A serine at the very end of the chain, able to offer both backbone and hydroxyl for hydrogen bonding, is the most distinctive residue of this site on our target, a DUF2004 domain-containing protein. The binder is a nanobody.

Target sequence: MSRKKTEIIRKRTQTALDAIKSAHGTRGDEYGATLFVSHHLQEIPGEYWEEHCKTATPTPAQVLGLLELRSDFDDDDDDFSSFDFTLPGEATDYVLCVTINDDGEVEDISMES

Starting nanobody: QVQLQESGGGLVQPGGSLRLSCAASGFTFSRNIMRWYRQAPGEEREFVAFIDKNSDTTNYADSVKGRFTISRDNGKNTLYLQMNSLKPEDTAVYFCVAGLGRGRRSWGQGTQVTVSS

The two are predicted to dock like this:
Amino acid sequence: MSRKKTEIIRKRTQTALDAIKSAHGTRGDEYGATLFVSHHLQEIPGEYWEEHCKTATPTPAQVLGLLELRSDFDDDDDDFSSFDFTLPGEATDYVLCVTINDDGEVEDISMES
Amino acid sequence: QVQLQESGGGLVQPGGSLRLSCAASGFTFSRNIMRWYRQAPGEEREFVAFIDKNSDTTNYADSVKGRFTISRDNGKNTLYLQMNSLKPEDTAVYFCVAGLGRGRRSWGQGTQVTVSS
């Protein structure tokens, strides 16, 4: 992977994570980060949260702080427009998907399968 | 080829009920989040309901909470929307939507629901 592509991925990953954190709890995010957090707090046992967050009852910020990039950008013609994040340890098959336009701005945040 | 085919729409009086179905093929239905959207004439598409892969988590637009119920039968590759206490403002084309990963969604052709006296 070229140095230029690595920098684009790194910058857009941070843009996406910042957008996720800002969007949580807002009216426009009820099917994005907000749903991802509430779904997984409901469905994942407290033992997982104790291991990863040192509490069985993490805050939304603690849950979102665990997100790891899952996207694979191996293709030479990748346009770096879709970034999938998930929880560590294969705790879920769901992802939090962030789409980014050509100008580097976030277009959408959604919980996806 | 992903295919989604809605059915069950029609004309119904206010306060009535309809059950929509969506037959799915061309993808692993049991592994996908499914959604209903609707679109009234001259309006943007509006989220209606969400269901996860195993029906453990559902979510609804505020305008339909308590009246609509999303469900799925993974053995029949079919998504459902039970619509009760229908109102004129529920009049729309209803779309079945499958998430395909990487920000892509597949949409059915839609089924018309008309709530009128």

Every structure and change in binding here is computed, not measured. Numbering runs sequentially along each chain, without an antibody scheme. Mutations are always in the binder, and each trial starts from the baseline, the best design so far.

## Trial 1: G99D

G99 lies in CDR3, with unknown contacts because the starting nanobody cannot be placed reliably on the target. For the G99D variant, predicted affinity falls. Its placement is equally uncertain, leaving no structural explanation, and glycine stays.

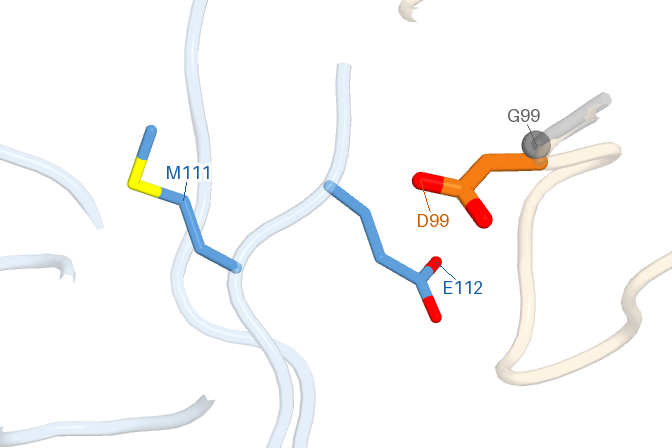
G99D near target M111 and E112, with the old residue gray, the new one orange and the target's residues blue. These views use one predicted model apiece and draw its polar contacts as dashes; the text counts only contacts that most of the models share.

## Trial 2: K53N

K53, in CDR2, likewise has no assignable partners. K53N seems to hurt predicted binding and is dropped. There is still no dependable pose, though losing a positive charge could matter against so acidic a target.

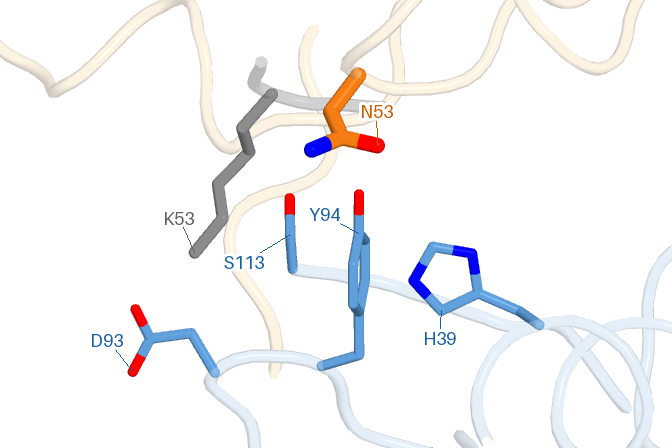
K53N near target H39, D93, Y94 and S113.

## Trial 3: D52L

Next door in CDR2 is D52, also without known contacts. The computed effect of D52L on binding is positive, and it joins the baseline. The nanobody now settles into a defined pose, with L52 against target H39, Y94 and M111. These rings and the methionine probably welcome a hydrocarbon, whereas aspartate would be costly to strip of water.

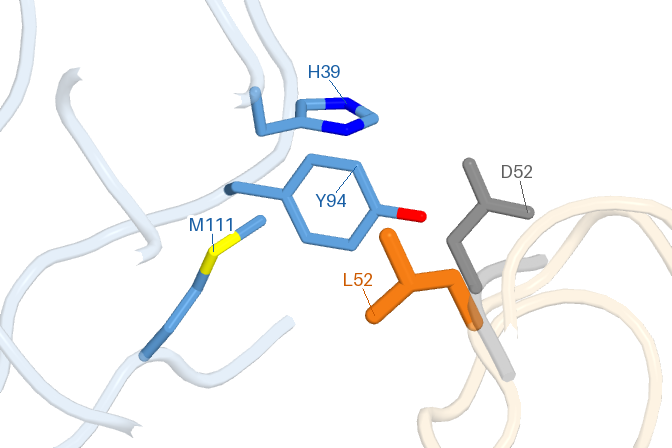
D52L with target H39, Y94 and M111.

## Trial 4: R31N

R31 in CDR1 makes a backbone hydrogen bond to the target's terminal serine, S113. With R31N, the baseline is expected to be roughly matched, so arginine stays. The bond survives, presumably because it does not depend on this side chain.

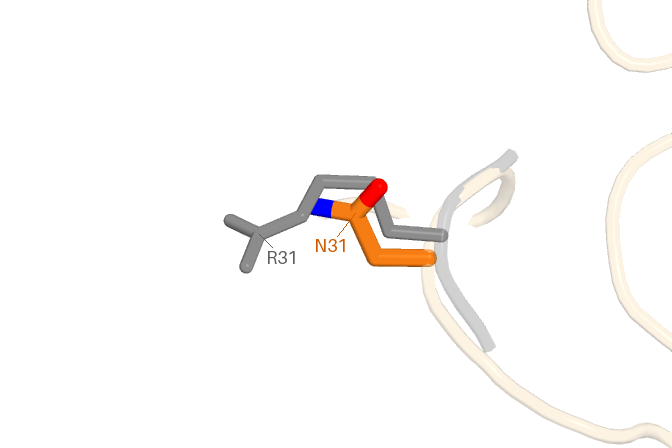
R31N, with no target residue near enough to draw.

## Trial 5: I33V

I33 in CDR1 rests against target Y94, M111, E112 and S113, with a backbone hydrogen bond to S113. The I33V variant has about the baseline's modelled affinity and is not kept. Valine retains only the E112 contact, but a new salt bridge from binder R105 to target D108 may compensate.

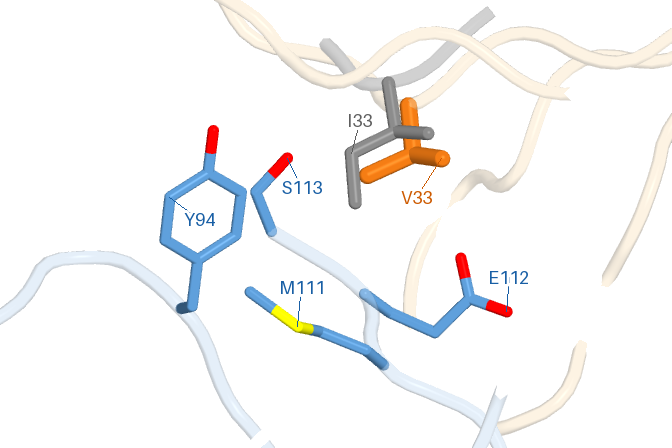
I33V with target Y94, M111, E112 and S113.

## Trial 6: G103Q

G103 in CDR3 forms a backbone hydrogen bond to target S82. With G103Q, predicted affinity drops, and glycine stays. The pose becomes uncertain; perhaps a long polar side chain fits poorly against the target's strands.

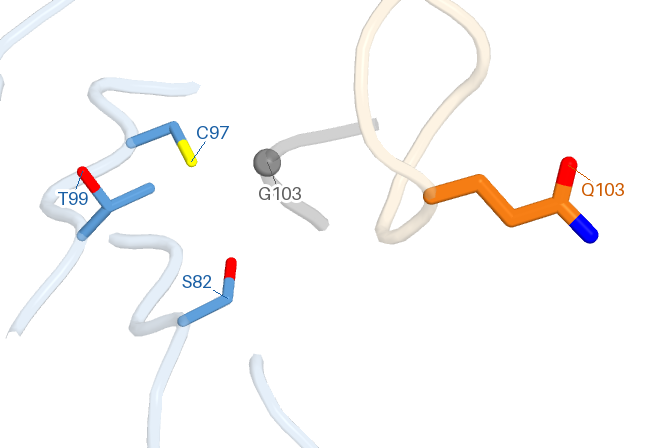
G103Q laid onto the baseline pose, near target S82, C97 and T99.

## Trial 7: L52I

Binder L52 sits among target H39, Y94 and M111. L52I appears to weaken modelled binding, so leucine remains. No reliable pose survives. Since isoleucine is similarly hydrophobic but branches nearer the backbone, shape probably matters here too.

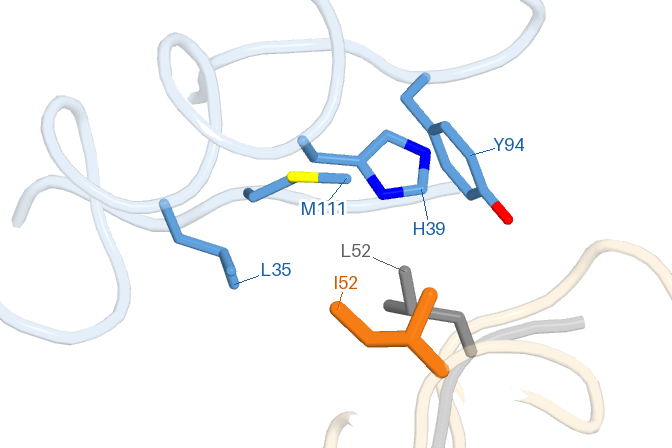
L52I near target L35, H39, Y94 and M111.

## Trial 8: N59T

N59 in CDR2 leans on Y31, in a target loop. The predicted effect of N59T is about neutral, and the baseline stands. Threonine touches the same ring, suggesting that either small polar residue serves.

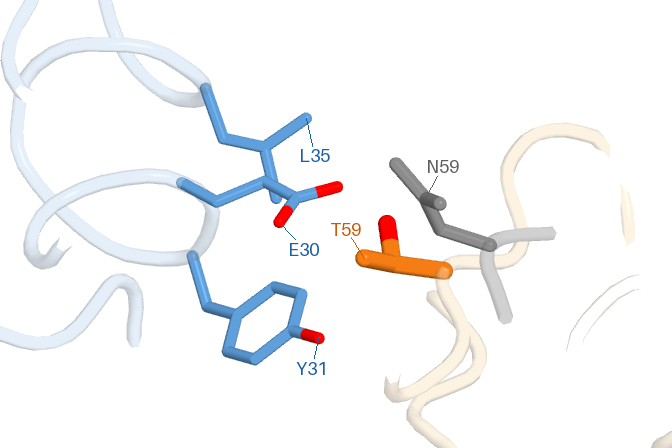
N59T near target E30, Y31 and L35.

## Trial 9: R102W

R102 in CDR3 makes backbone hydrogen bonds to target S82 and D84. With R102W in place, expected binding roughly equals the baseline's, and arginine is retained. Tryptophan preserves those bonds and adds packing against target R70, D72 and D74, apparently for no net benefit.

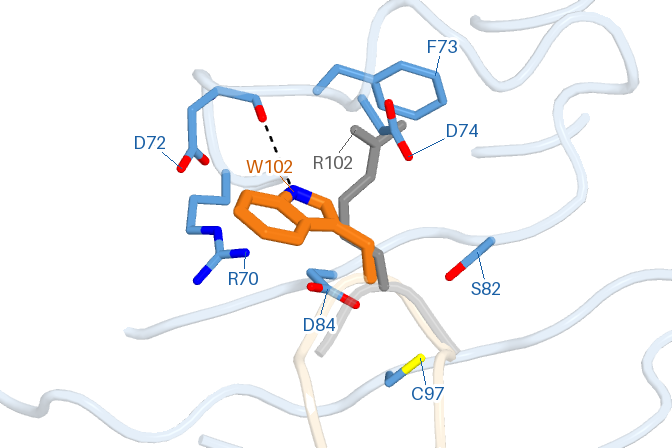
R102W with target R70, D72, F73, D74, S82, D84 and C97.

## Trial 10: N59R

Binder N59, resting on target Y31, now becomes arginine. The N59R variant shows increased computed affinity and becomes the baseline. Its partner is still Y31, so the contacts alone do not explain the gain. Arginine may cover the ring better, or its charge may suit the acidic target.

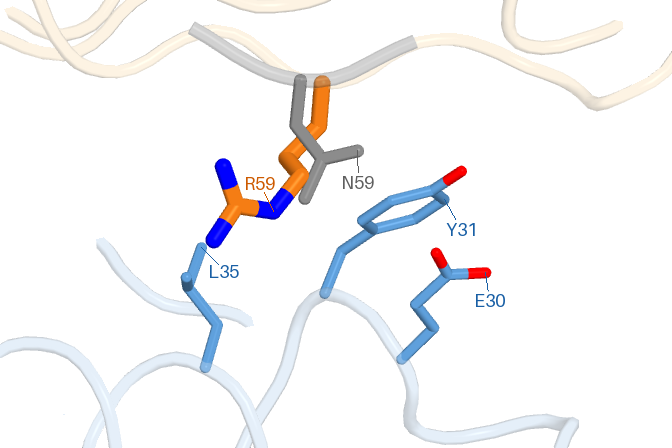
N59R near target E30, Y31 and L35.

## Trial 11: L52R

L52R replaces the leucine lodged against target H39, Y94 and M111. Predicted affinity falls sharply, and the mutation is discarded. The nanobody can no longer be placed with confidence. As with the original aspartate, a charge is probably hard to bury here.

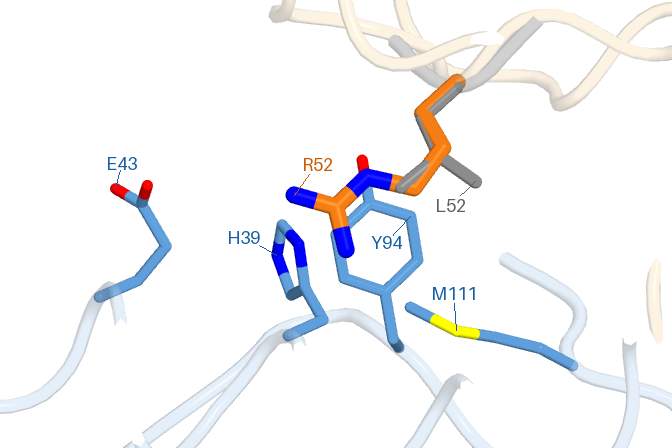
L52R laid onto the baseline pose, near target H39, E43, Y94 and M111.

## Trial 12: K53M

Binder K53 now forms a salt bridge with target D93, touches Y94 and S113, and has a backbone hydrogen bond to Y94. K53M seems to help predicted binding and is carried forward. Methionine trades the salt bridge for packing against D93 and keeps the other contacts. Taken with K53N, this suggests that a long nonpolar reach matters more than charge.

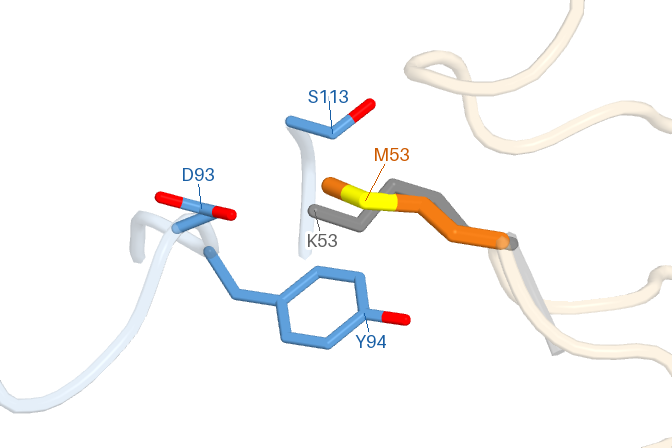
K53M with target D93, Y94 and S113.

## Trial 13: F50Y, R59W and G103A

In CDR2, F50 contacts target Y31 and L35, and R59 also meets Y31; in CDR3, G103 has its backbone bond to target S82. The computed effect of F50Y, R59W and G103A together is strongly negative, and none is kept. The pose is lost. Larger aromatics might crowd Y31, but no single mutation can be blamed.

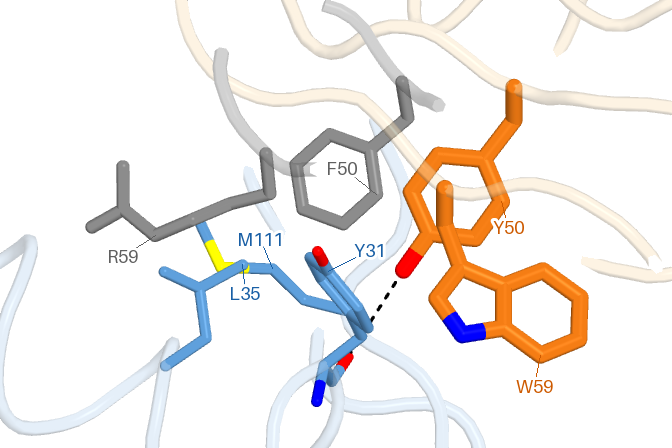
F50Y and R59W near target Y31, L35 and M111.

## Trial 14: T57Y

T57 in CDR2 only grazes target H39. Set against T57Y, the baseline is expected to remain the better binder, and it stays. Yet tyrosine lies against the target helix at H39 and E43 and hydrogen-bonds to E43. These added contacts do not explain the loss.

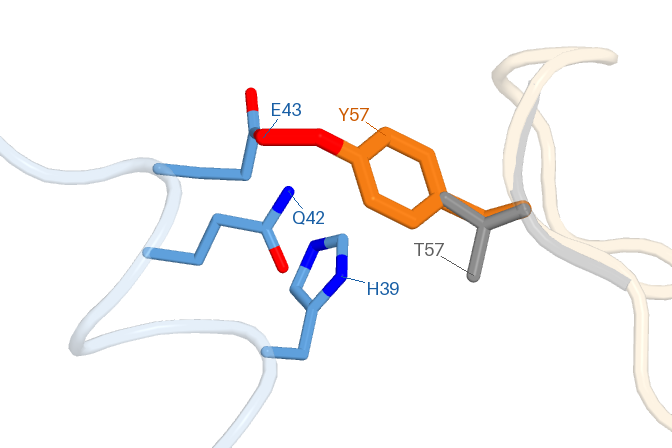
T57Y with target H39, Q42 and E43.

## Trial 15: R31K

Binder R31 now has a salt bridge to target D93 alongside its backbone bond to S113. The R31K variant approximately matches the baseline in modelled affinity and is not adopted. Lysine preserves both interactions, which likely accounts for the tie.

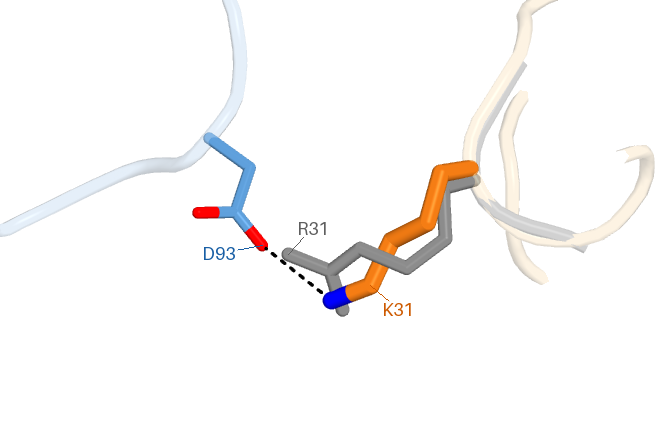
R31K beside target D93.

## Trial 16: R31K, N54D and G103L

Binder R31 engages target D93 and S113, N54 in CDR2 brushes target Y94, and binder G103 bonds to target S82. With R31K, N54D and G103L combined, predicted affinity rises, and all three enter the baseline.

K31 now only skims its partners, while D54 sits near the like charge of target E43. L103 packs against target S82, and binder R102 exchanges its backbone bond to S82 for a salt bridge with target D108. This CDR3 rearrangement could be the benefit, with leucine fitting where polar glutamine did not. However, R31K alone was neutral and neither other mutation is isolated, so the credit belongs to the combination.

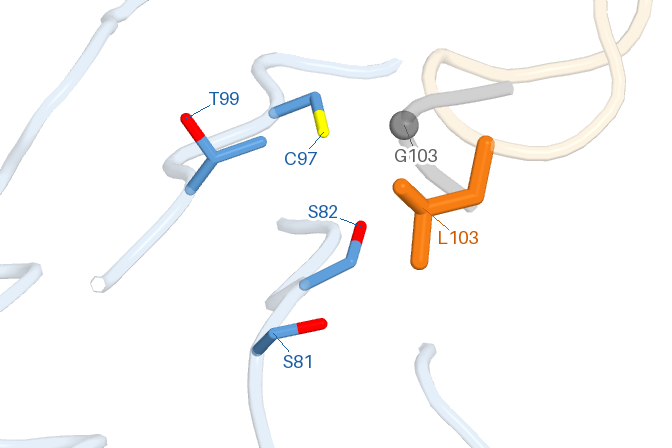
G103L with target S81, S82, C97 and T99.

## Trial 17: R102G

Binder R102 now lies across target C97, T99 and E112 and pairs with D108. R102G seems to matter little for predicted binding, so arginine stays. Glycine makes a backbone-to-backbone hydrogen bond with target S113, binder L103 gains target C97 and E112, and binder I33 loses target M111. The loop apparently compensates by repacking.

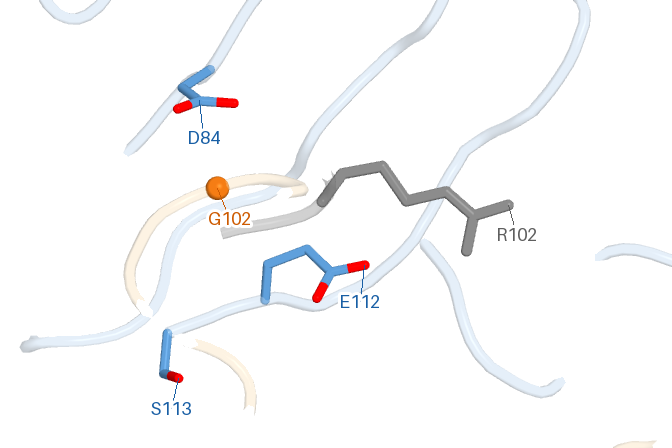
R102G, with the baseline laid onto the variant's pose, near target D84, E112 and S113.

## What this target wants

The best design carries R31K, D52L, K53M, N54D, N59R and G103L. It has a confidently modelled interface and is predicted to bind far better than the start.

Its sequence: QVQLQESGGGLVQPGGSLRLSCAASGFTFSKNIMRWYRQAPGEEREFVAFILMDSDTTRYADSVKGRFTISRDNGKNTLYLQMNSLKPEDTAVYFCVAGLGRLRRSWGQGTQVTVSS

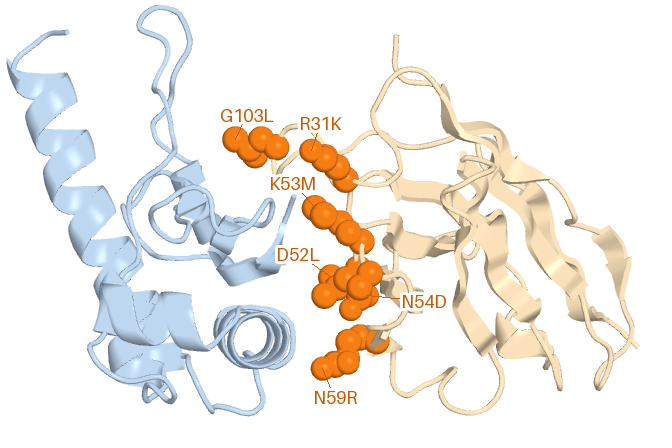
The final complex, with the target pale blue, the binder pale orange and the mutated side chains as orange spheres.

The predictions favor a hydrophobic centre in CDR2: leucine at 52 against target H39, Y94 and M111, and methionine at 53 along target D93, Y94 and S113. They also favor arginine at 59 on target Y31, a ring further held by binder F47, F50 and a backbone bond from Y60.

In the model, the target's chain end is secured by hydrogen bonds from binder N32, I33 and G99 to S113, with I33 adding nonpolar packing. Binder R35 and R105 supply positive charges for target E112. Leucine at binder 103 is supported only in combination, while positions 31 and 102 tolerate the replacements tried.

The predictions disfavor charge or isoleucine at binder 52, asparagine at 53, tyrosine at 57, aspartate at 99, glutamine at 103, and the F50Y, R59W and G103A combination. They reward a well-shaped nonpolar fit around target Y94 more consistently than extra contacts elsewhere.